# Designing a Minibinder Against a Sulfurtransferase: Reading an Interface Change by Change

The target is a sulfurtransferase from Gammaproteobacteria, shown here as a sequence that may be only one domain of the protein. The site poses a mixed chemical problem. Nonpolar and aromatic residues (I54, V55, V58, F81, M89, P101) lie among many positive ones (R59, K73, K77, R99, R100, R102), with a few acids, such as D8 and D57, between them. A binder must cover the greasy patches and also answer the charges around them.

The target sequence: MAVERDPDGYLMDPDDWNREMACLMASEWNNLTLTDEHFAIIEFMRSWFVEHQIVPDVRDVTKHLTETTDMTKKQAKQYLFELFPHGYMQQACQVAGMRRPRAWSVG

The binder is a minibinder of 86 residues, built from helices. Helix 1 supplies much of the contact surface, helix 2 brings acids to the target's positive residues, and helix 4 runs near the loops around D8, Q90 and R100.

The starting design: MSKKALYFIKSLLFSMLWDQIDDEDEADRIMEKIARDILREGTNERTVRRIIYYYFGKVKGVTESEMEYAVSEVIREIRLDEAAQQ

Modelled complex:
Amino acid sequence: MAVERDPDGYLMDPDDWNREMACLMASEWNNLTLTDEHFAIIEFMRSWFVEHQIVPDVRDVTKHLTETTDMTKKQAKQYLFELFPHGYMQQACQVAGMRRPRAWSVG
Amino acid sequence: MSKKALYFIKSLLFSMLWDQIDDEDEADRIMEKIARDILREGTNERTVRRIIYYYFGKVKGVTESEMEYAVSEVIREIRLDEAAQQ
Repeated sequence: MAVERDPDGYLMDPDDWNREMACLMASEWNNLTLTDEHFAIIEFMRSWFVEHQIVPDVRDVTKHLTETTDMTKKQAKQYLFELFPHGYMQQACQVAGMRRPRAWSVG
Repeated sequence: MSKKALYFIKSLLFSMLWDQIDDEDEADRIMEKIARDILREGTNERTVRRIIYYYFGKVKGVTESEMEYAVSEVIREIRLDEAAQQ
């Protein structure tokens, strides 16, 4: 039942992701508790990855927020930092299970 | 370097700079300079590290750990791109 993670804590296989795994990874970041608002961002990012085969640029996420809410771009940035205080690339991407797969040498 | 790999590298660098820089246009300009220099000077690890340290090192709040993360991820993408072209 062990899920493989790289030395930096990223999932080795994005298909191992589920909400329980996301909550586990979030708790490692100073006990971040994921809410429905967090999962809305995470699931957008995962859908983006499925469609485009690349991790969304943070601008793709802020554009999504400005298009689906009344937020300005500045408000969307504040919102993302409220949800993910350690930043988009390191915290949000990790919790979303977003990293390109790579082959590992097994020693 | 393929267009896809370059796009990913730019997105990674921009997103990291975005975390540290309030002015989105400044983050974009720094990202573009890094990409330009990598394409112009070479994609080996020593060159990529030098370029990233030069630009990220000027950004207030960027730690050495973050610079090493950026180097690692850029090199990882370059290596994946090279493997895909074989």

Structures and outcomes alike were computed, not measured; they are a prediction model's expectations, and real binding may differ. Each step made changes to the current lead, the best design so far, and was compared with it. Y7→N means that Y at binder position 7 became N.

## Helix 1 and helix 4 against the target's loops

Step 1 changed the starting design at two binder positions, D19→R in helix 1 and E77→V in helix 4. D19 had rested on target F81, and its side chain hydrogen-bonded to the backbone of target Y88. E77 had only a marginal contact with target R100. Computed binding went up by a large margin, so both changes were carried forward. R19 still covered F81 and now hydrogen-bonded to the backbone of P85, while V77 lay against P101 and W104. The whole pose shifted too: binder W18 gained contact with target R59, and binder R76 moved away from target R99, which has the same charge. A nonpolar V probably suits P101 and W104 better than an acid does, but the share of each change is unknown.

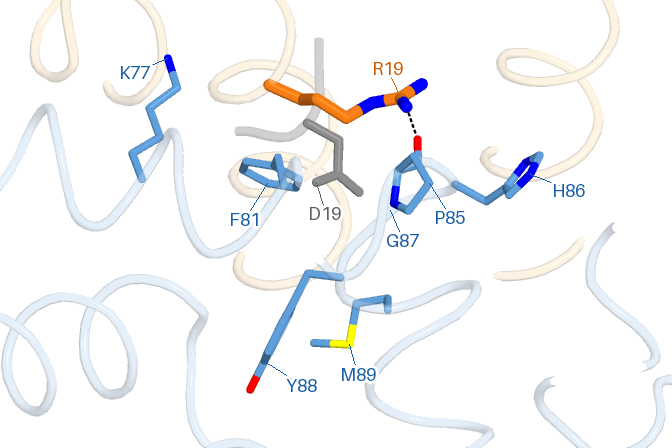
Close-up of D19→R, with the old side chain gray, the new one orange and target residues, including F81, P85 and Y88, blue. Only one of the repeated predictions is pictured each time, with dashes for its possible hydrogen bonds; the description keeps to bonds found in a majority of the models.

Step 2 took that lead and changed Y7→N and S15→F, both in helix 1. Y7 had sat against target I54 while its side chain hydrogen-bonded to the backbone of V55 and D57. S15 had touched V58 and Y88. The model made this pair far less likely to bind, and the lead stayed as it was. N7 kept no lasting contact with the target. F15 reached more of it, touching V58, F81, G87, Y88 and M89, but W18 lost its contacts with R59 and K73. The loss of Y7's aromatic ring may explain part of the drop, though the larger F15 may also have disturbed its neighbors.

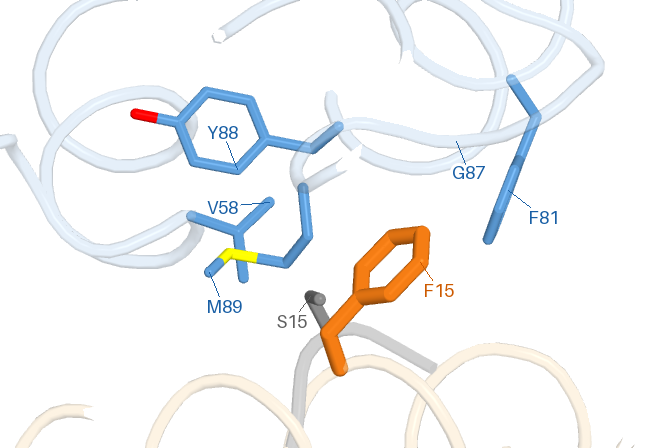
Close-up of S15→F beside target residues V58, F81, G87, Y88 and M89.

Step 3 changed F8→W in helix 1 and R76→K in helix 4. F8 had lain against target V55, M89 and W104. R76 had touched target R100, a neighbor of like charge. Predicted affinity increased clearly, and both changes joined the lead. W8 now covered Y10, V55, M89, R99, R100 and P101, and K76 formed a salt bridge with D8 while staying near R100. A larger aromatic surface and a new pairing of opposite charges are both plausible reasons, and this step cannot separate them.

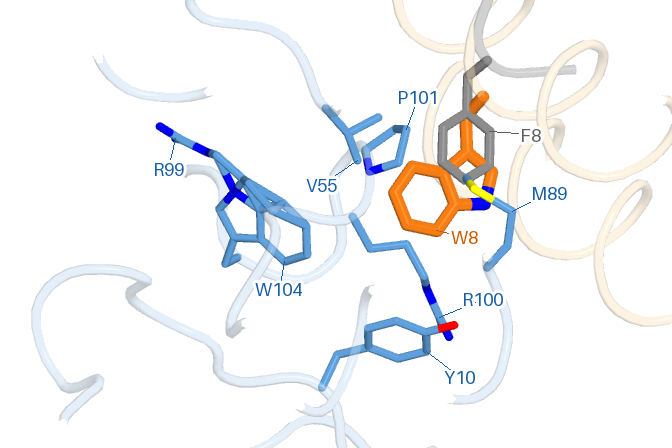
Close-up of F8→W, with target residues Y10, V55, M89, R99, R100, P101 and W104.

## Helix 3, the connecting loop and the acid of helix 2

Step 4 changed I51→L in helix 3 and S65→G in helix 4. Neither original residue had a lasting contact with the target. The pair was predicted to be neutral, and the lead was kept. L51 and G65 made no lasting contact either, which fits positions that lie away from the interface.

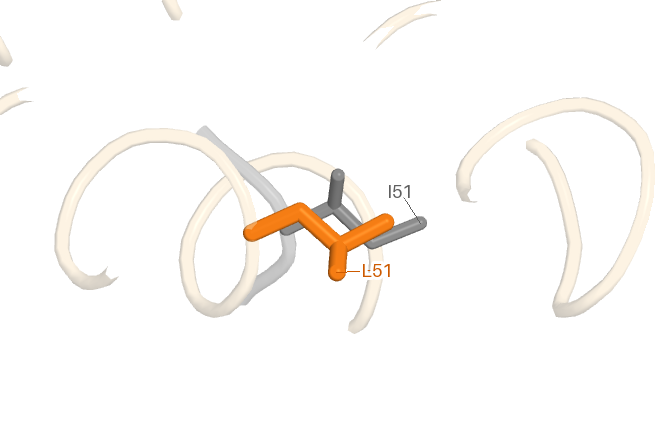
Close-up of I51→L, where no target residue is close enough to be drawn.

Step 5 changed K4→E at the start of helix 1 and T43→R in a loop. K4 had merely grazed target P101, and T43 had touched nothing on the target. Computed binding stayed about level, and neither change was kept. E4 rested more firmly on P101, while R43 remained without a partner. The extra contact at P101 apparently added little by itself.

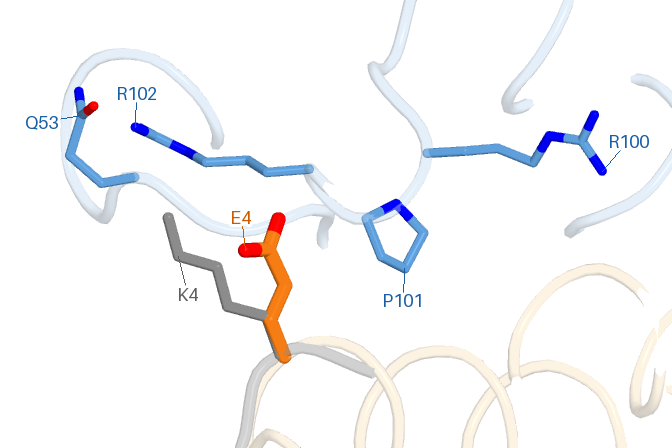
Close-up of K4→E near target residues Q53, R100, P101 and R102.

Step 6 changed D28→E in helix 2, again together with T43→R. D28 had formed a salt bridge with target R59; T43 still had no contact. The model saw no real difference, so the lead did not change. E28 kept the salt bridge with R59, and R43 again found nothing. D and E carry the same negative charge, which probably explains why one could stand in for the other.

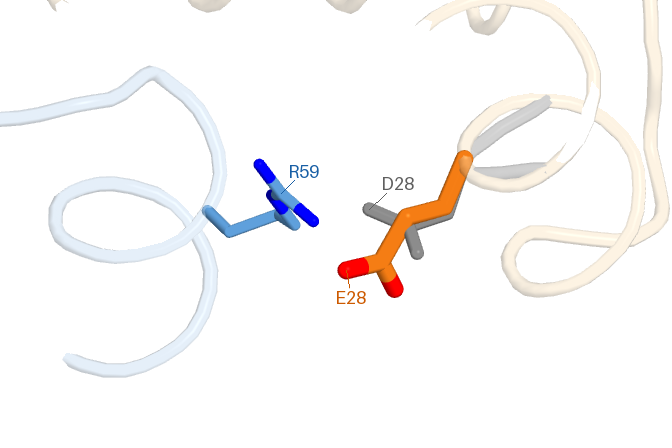
Close-up of D28→E facing target residue R59.

## The aromatic at position 8 and the charges of helix 4

Step 7 changed W8→F and repeated D28→E. W8 had covered Y10, V55, M89, R99, R100 and P101 on the target, and D28 had its salt bridge with R59. The result was less likely to bind, by the model, and was set aside. F8 touched V55, M89, R100 and W104 but lost Y10, R99 and P101, while E28 held on to R59. Because D28→E had appeared in a neutral pair in step 6, the smaller ring at position 8 is the likelier cause.

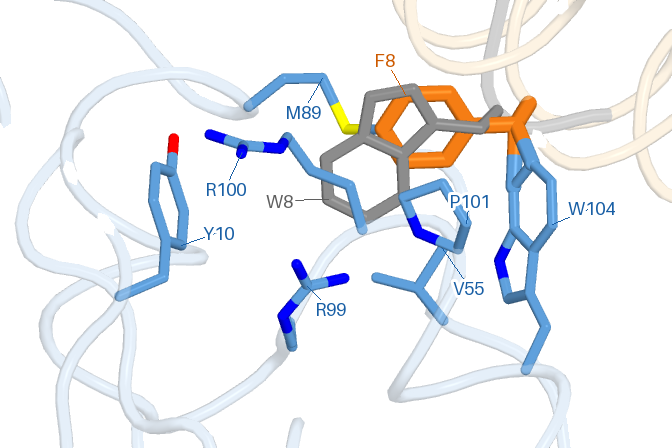
Close-up of W8→F, with target residues Y10, V55, M89, R99, R100, P101 and W104.

Step 8 changed A5→V in helix 1 and E73→F in helix 4. A5 had only brushed target P101. E73 had formed a salt bridge with target R100 but also sat near D8, an acid like itself. Predicted affinity decreased, and the lead stood. Neither V5 nor F73 had a lasting contact, and W8 lost its hold on Y10. That weaker aromatic packing may have contributed, but the contacts do not show which change caused it.

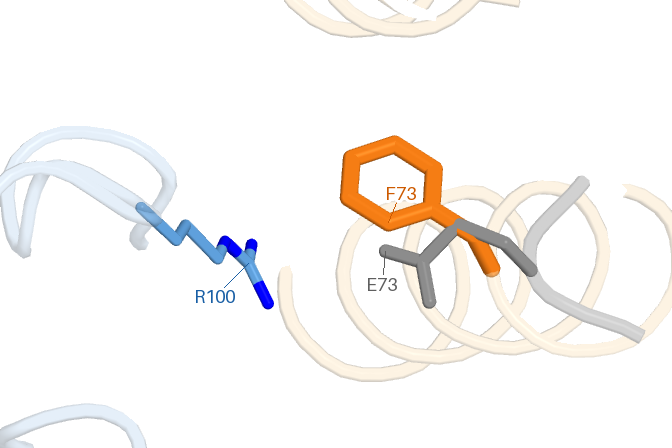
Close-up of E73→F beside target residue R100.

Step 9 changed K76→E and L80→P, both in helix 4. K76 had formed its salt bridge with target D8 while lying near R100, and L80 had light contact with R100, P101 and R102. The pair was predicted to be strongly deleterious and was dropped. E76 now faced D8 with the same charge, P80 only skimmed W104, and W8 again lost Y10. Repulsion at D8 is a likely factor, but a proline within a helix can also disturb its shape, so the blame cannot be divided.

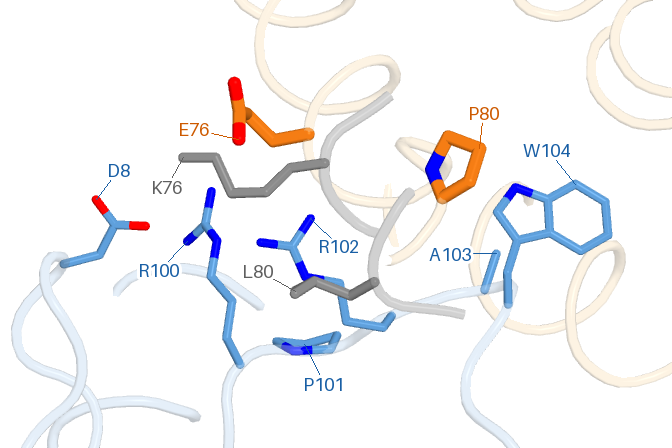
Close-up of K76→E and L80→P, with target residues D8, R100, P101, R102, A103 and W104.

## The far end of helix 1

Step 10 changed W18→M and R19→E. W18 had covered V58, R59, T62, K73 and K77 on the target, and its backbone hydrogen-bonded to K77. R19 had touched F81 and P85, with its side chain hydrogen-bonded to the backbone of P85. Computed binding went down sharply, and the lead was retained. M18 kept the backbone hydrogen bond but touched only K77, and E19 kept only F81. Binder D22 gained a salt bridge with K77, which evidently did not make up the difference. The loss of W18's broad aromatic surface probably mattered, though R19→E may have added to the damage.

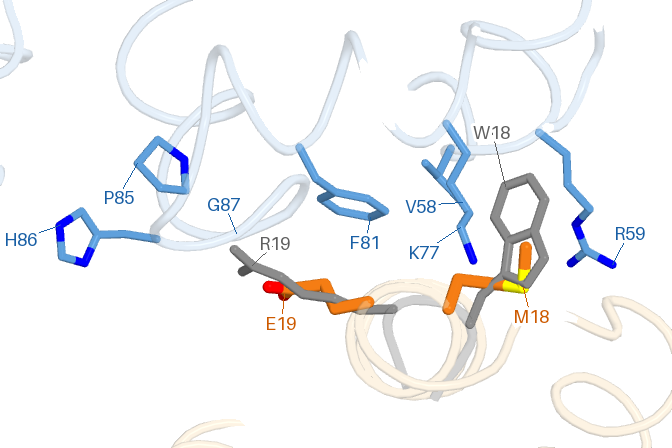
Close-up of W18→M and R19→E, with target residues V58, R59, K77, F81, P85, H86 and G87.

Step 11 returned to position 8 with W8→G and added Y69→L in helix 4. W8 had its wide contact from Y10 to P101, and Y69 had rested on target Q90. The model again made the design less likely to bind, and the lead was unchanged. G8 scarcely reached P101, and L69 had only slight contact with Q90. Binder K76 and L80 both moved onto R100, while E24 lost its contact with R59. Glycine has no side chain to fill the space W8 had occupied, a probable cause, although Y69→L may have contributed.

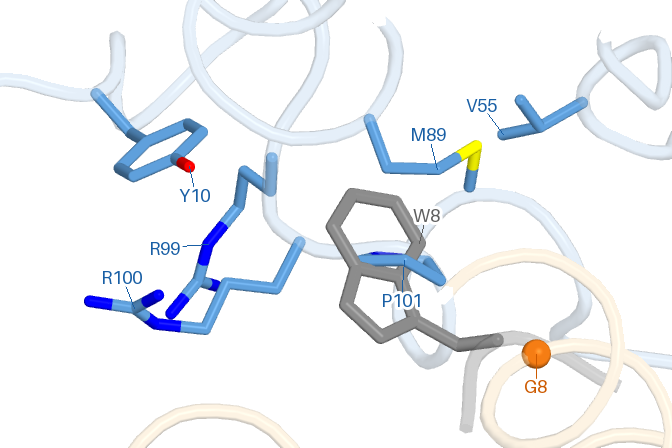
Close-up of W8→G, with target residues Y10, V55, M89, R99, R100 and P101.

Step 12 changed Y7→R and R19→Y. Y7 had lain against target I54 and V55, and its side chain hydrogen-bonded to the backbone of V55 and D57. R19 had its contacts with F81 and P85, including the hydrogen bond. The pair was predicted to be highly deleterious, and neither change was kept. R7 still touched I54 and hydrogen-bonded to the backbone of V55 but lost D57, while Y19 kept only F81. Both positions lost polar and packing contacts, so the drop cannot be assigned to one of them.

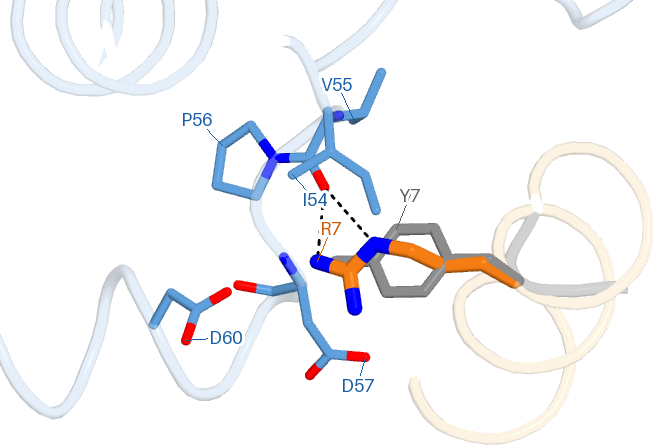
Close-up of Y7→R, with target residues I54, V55, P56, D57 and D60.

Step 13 changed R19→V in helix 1 and V77→P in helix 4. R19 still had F81 and P85; V77 by now had only a faint contact with P101. Predicted affinity fell, and the lead remained in place. V19 touched F81 alone, and P77 touched nothing lasting. Binder K4 gained contact with P101, and Y69 a hydrogen bond with Q90, without rescuing the design. A valine side chain cannot form R19's hydrogen bond, which may explain part of the loss, but the proline in helix 4 is also suspect.

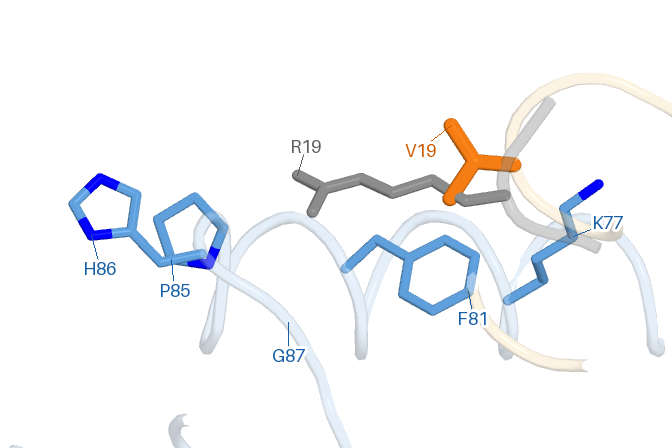
Close-up of R19→V, with target residues K77, F81, P85, H86 and G87.

## Position 73 and the middle of helix 1

Step 14 changed E73→N and A83→Q in helix 4. E73 had its salt bridge with target R100 and its unfavorable neighbor D8, while A83 had no lasting contact. The outcome was roughly even with the lead, which was left alone. N73 scarcely met Q90, and Q83 touched nothing. Losing an attraction and a repulsion together may have balanced out. It also suggests that the lost salt bridge does not by itself explain the fall in step 8.

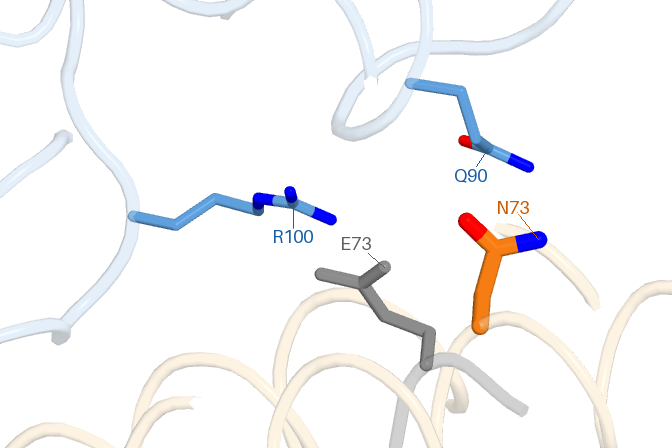
Close-up of E73→N, with target residues Q90 and R100.

Step 15 changed S15→R and E73→K. S15 had rested on target V58, and E73 had the same mixed surroundings as before. Computed binding dropped steeply, and both changes were rejected. The model could not place either new side chain with confidence, so there are no reliable new contacts to read. Adding positive charge near a target surface already rich in arginine and lysine is one possible reason.

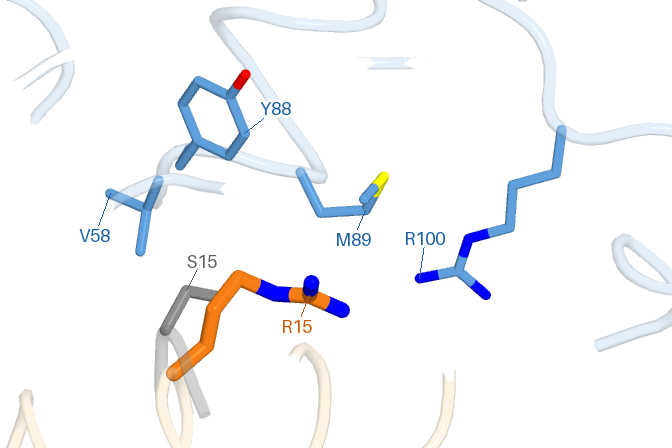
Close-up of S15→R, with target residues V58, Y88, M89 and R100.

Step 16 changed Y7→H and R19→Q. Y7 had touched I54 and V55 and hydrogen-bonded to the backbone of V55 and D57; R19 had touched F81 and P85 and hydrogen-bonded to the backbone of P85. The design was less likely to bind, by the model, and the lead held. H7 kept everything except the bond to D57, and Q19 everything except its packing against P85. These losses look small, and the contacts do not show which one weighed more.

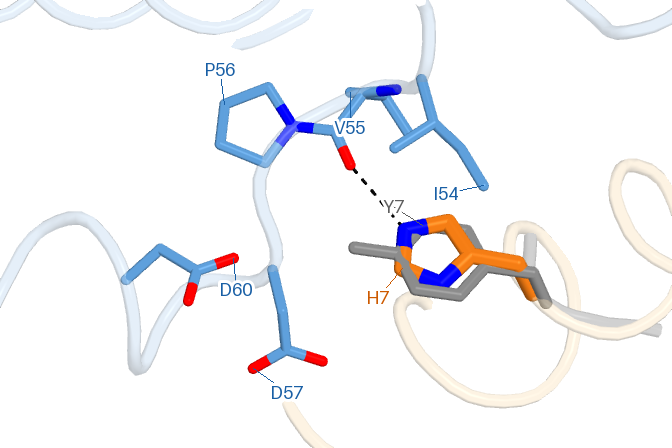
Close-up of Y7→H, with target residues I54, V55, P56, D57 and D60.

## The first turns of helix 1

Step 17 brought back K4→E, this time with V62→I in a loop. K4 had barely met target P101, and V62 had no lasting contact. The pair was predicted to be neutral, and the lead was kept. E4 again settled against P101, and I62 stayed clear of the target. As in step 5, firmer contact at P101 did not visibly help.

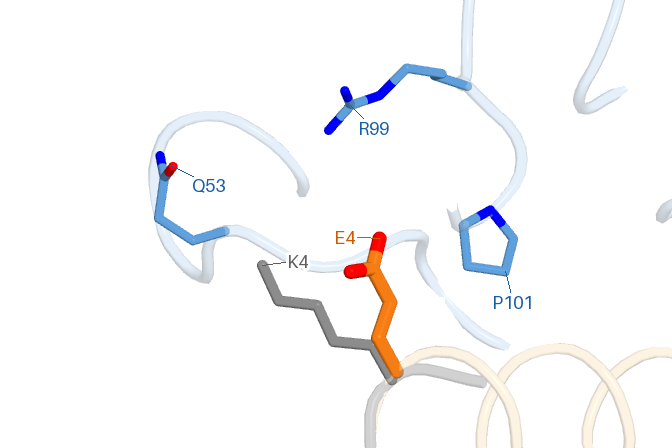
Close-up of K4→E, with target residues Q53, R99 and P101.

Step 18 combined K4→E with S11→R. K4 had its slight contact with P101, while S11 had hydrogen-bonded to target D57 and touched M89. Predicted affinity increased clearly, and both changes were carried forward. E4 lay on P101, and R11 formed a salt bridge with D57 while still covering M89, despite sitting near the like-charged R59. Elsewhere, binder E24 gained a salt bridge with R59, and Y69 hydrogen-bonded to the backbone of H86. Y7 lost its bond to D57, and E73 its salt bridge with R100. Since K4→E had twice been neutral beside changes that touched nothing, S11→R probably brought most of the gain, by meeting an acid with a positive charge.

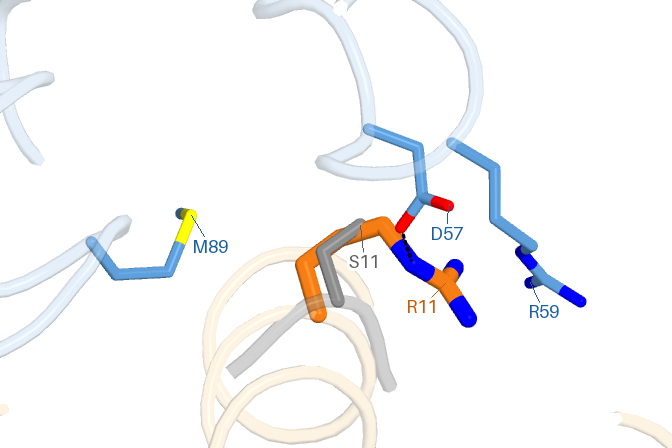
Close-up of S11→R, with target residues D57, R59 and M89.

The design from step 18 was the best overall, with computed binding far above that of the starting design. It carries K4→E, F8→W, S11→R, D19→R, R76→K and E77→V, and the model is confident of its interface.

The final design: MSKEALYWIKRLLFSMLWRQIDDEDEADRIMEKIARDILREGTNERTVRRIIYYYFGKVKGVTESEMEYAVSEVIKVIRLDEAAQQ

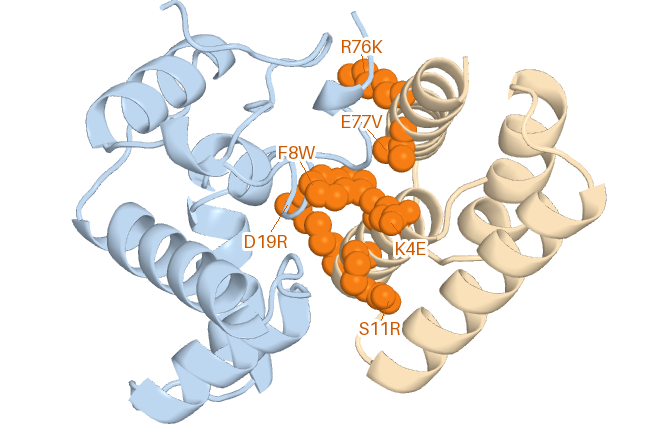
The whole final complex, with the target pale blue, the binder pale orange and the side chains that differ from the start shown as orange spheres.

## What this target wants from a binder

The predictions favor a helix 1 that carries most of the interface. At position 8 they favor a large aromatic: W8 covers the target from Y10 to P101, and designs with F or G there fared worse. W18 plays a similar part over V58, R59, T62, K73 and K77, though its one replacement was tested alongside a change at position 19. Position 7 seems to want Y, which pairs an aromatic ring with a hydrogen bond to the target's backbone; N, R and H all came with losses, always in company.

Charge should be matched to the nearest partner. R11 suits target D57, and K76 suits D8, where an acid came with a steep loss. Acids in helix 2 suit the positive R59 and K73, and at position 28 either D or E appears to serve. At position 19, R is favored for touching F81 while hydrogen-bonding to the backbone of P85; E, Y, V and Q were all part of weaker designs.

Some positions call for restraint. Position 15 is best kept small, since both F and R there coincided with large drops. Position 73 tolerated N, while F and K appeared in designs that did worse. Prolines in helix 4 are best avoided, although neither was tested alone. Changes at positions that never reach the target, such as 43, 51, 62, 65 and 83, offered no predicted gain, so effort is better spent on the residues that face it.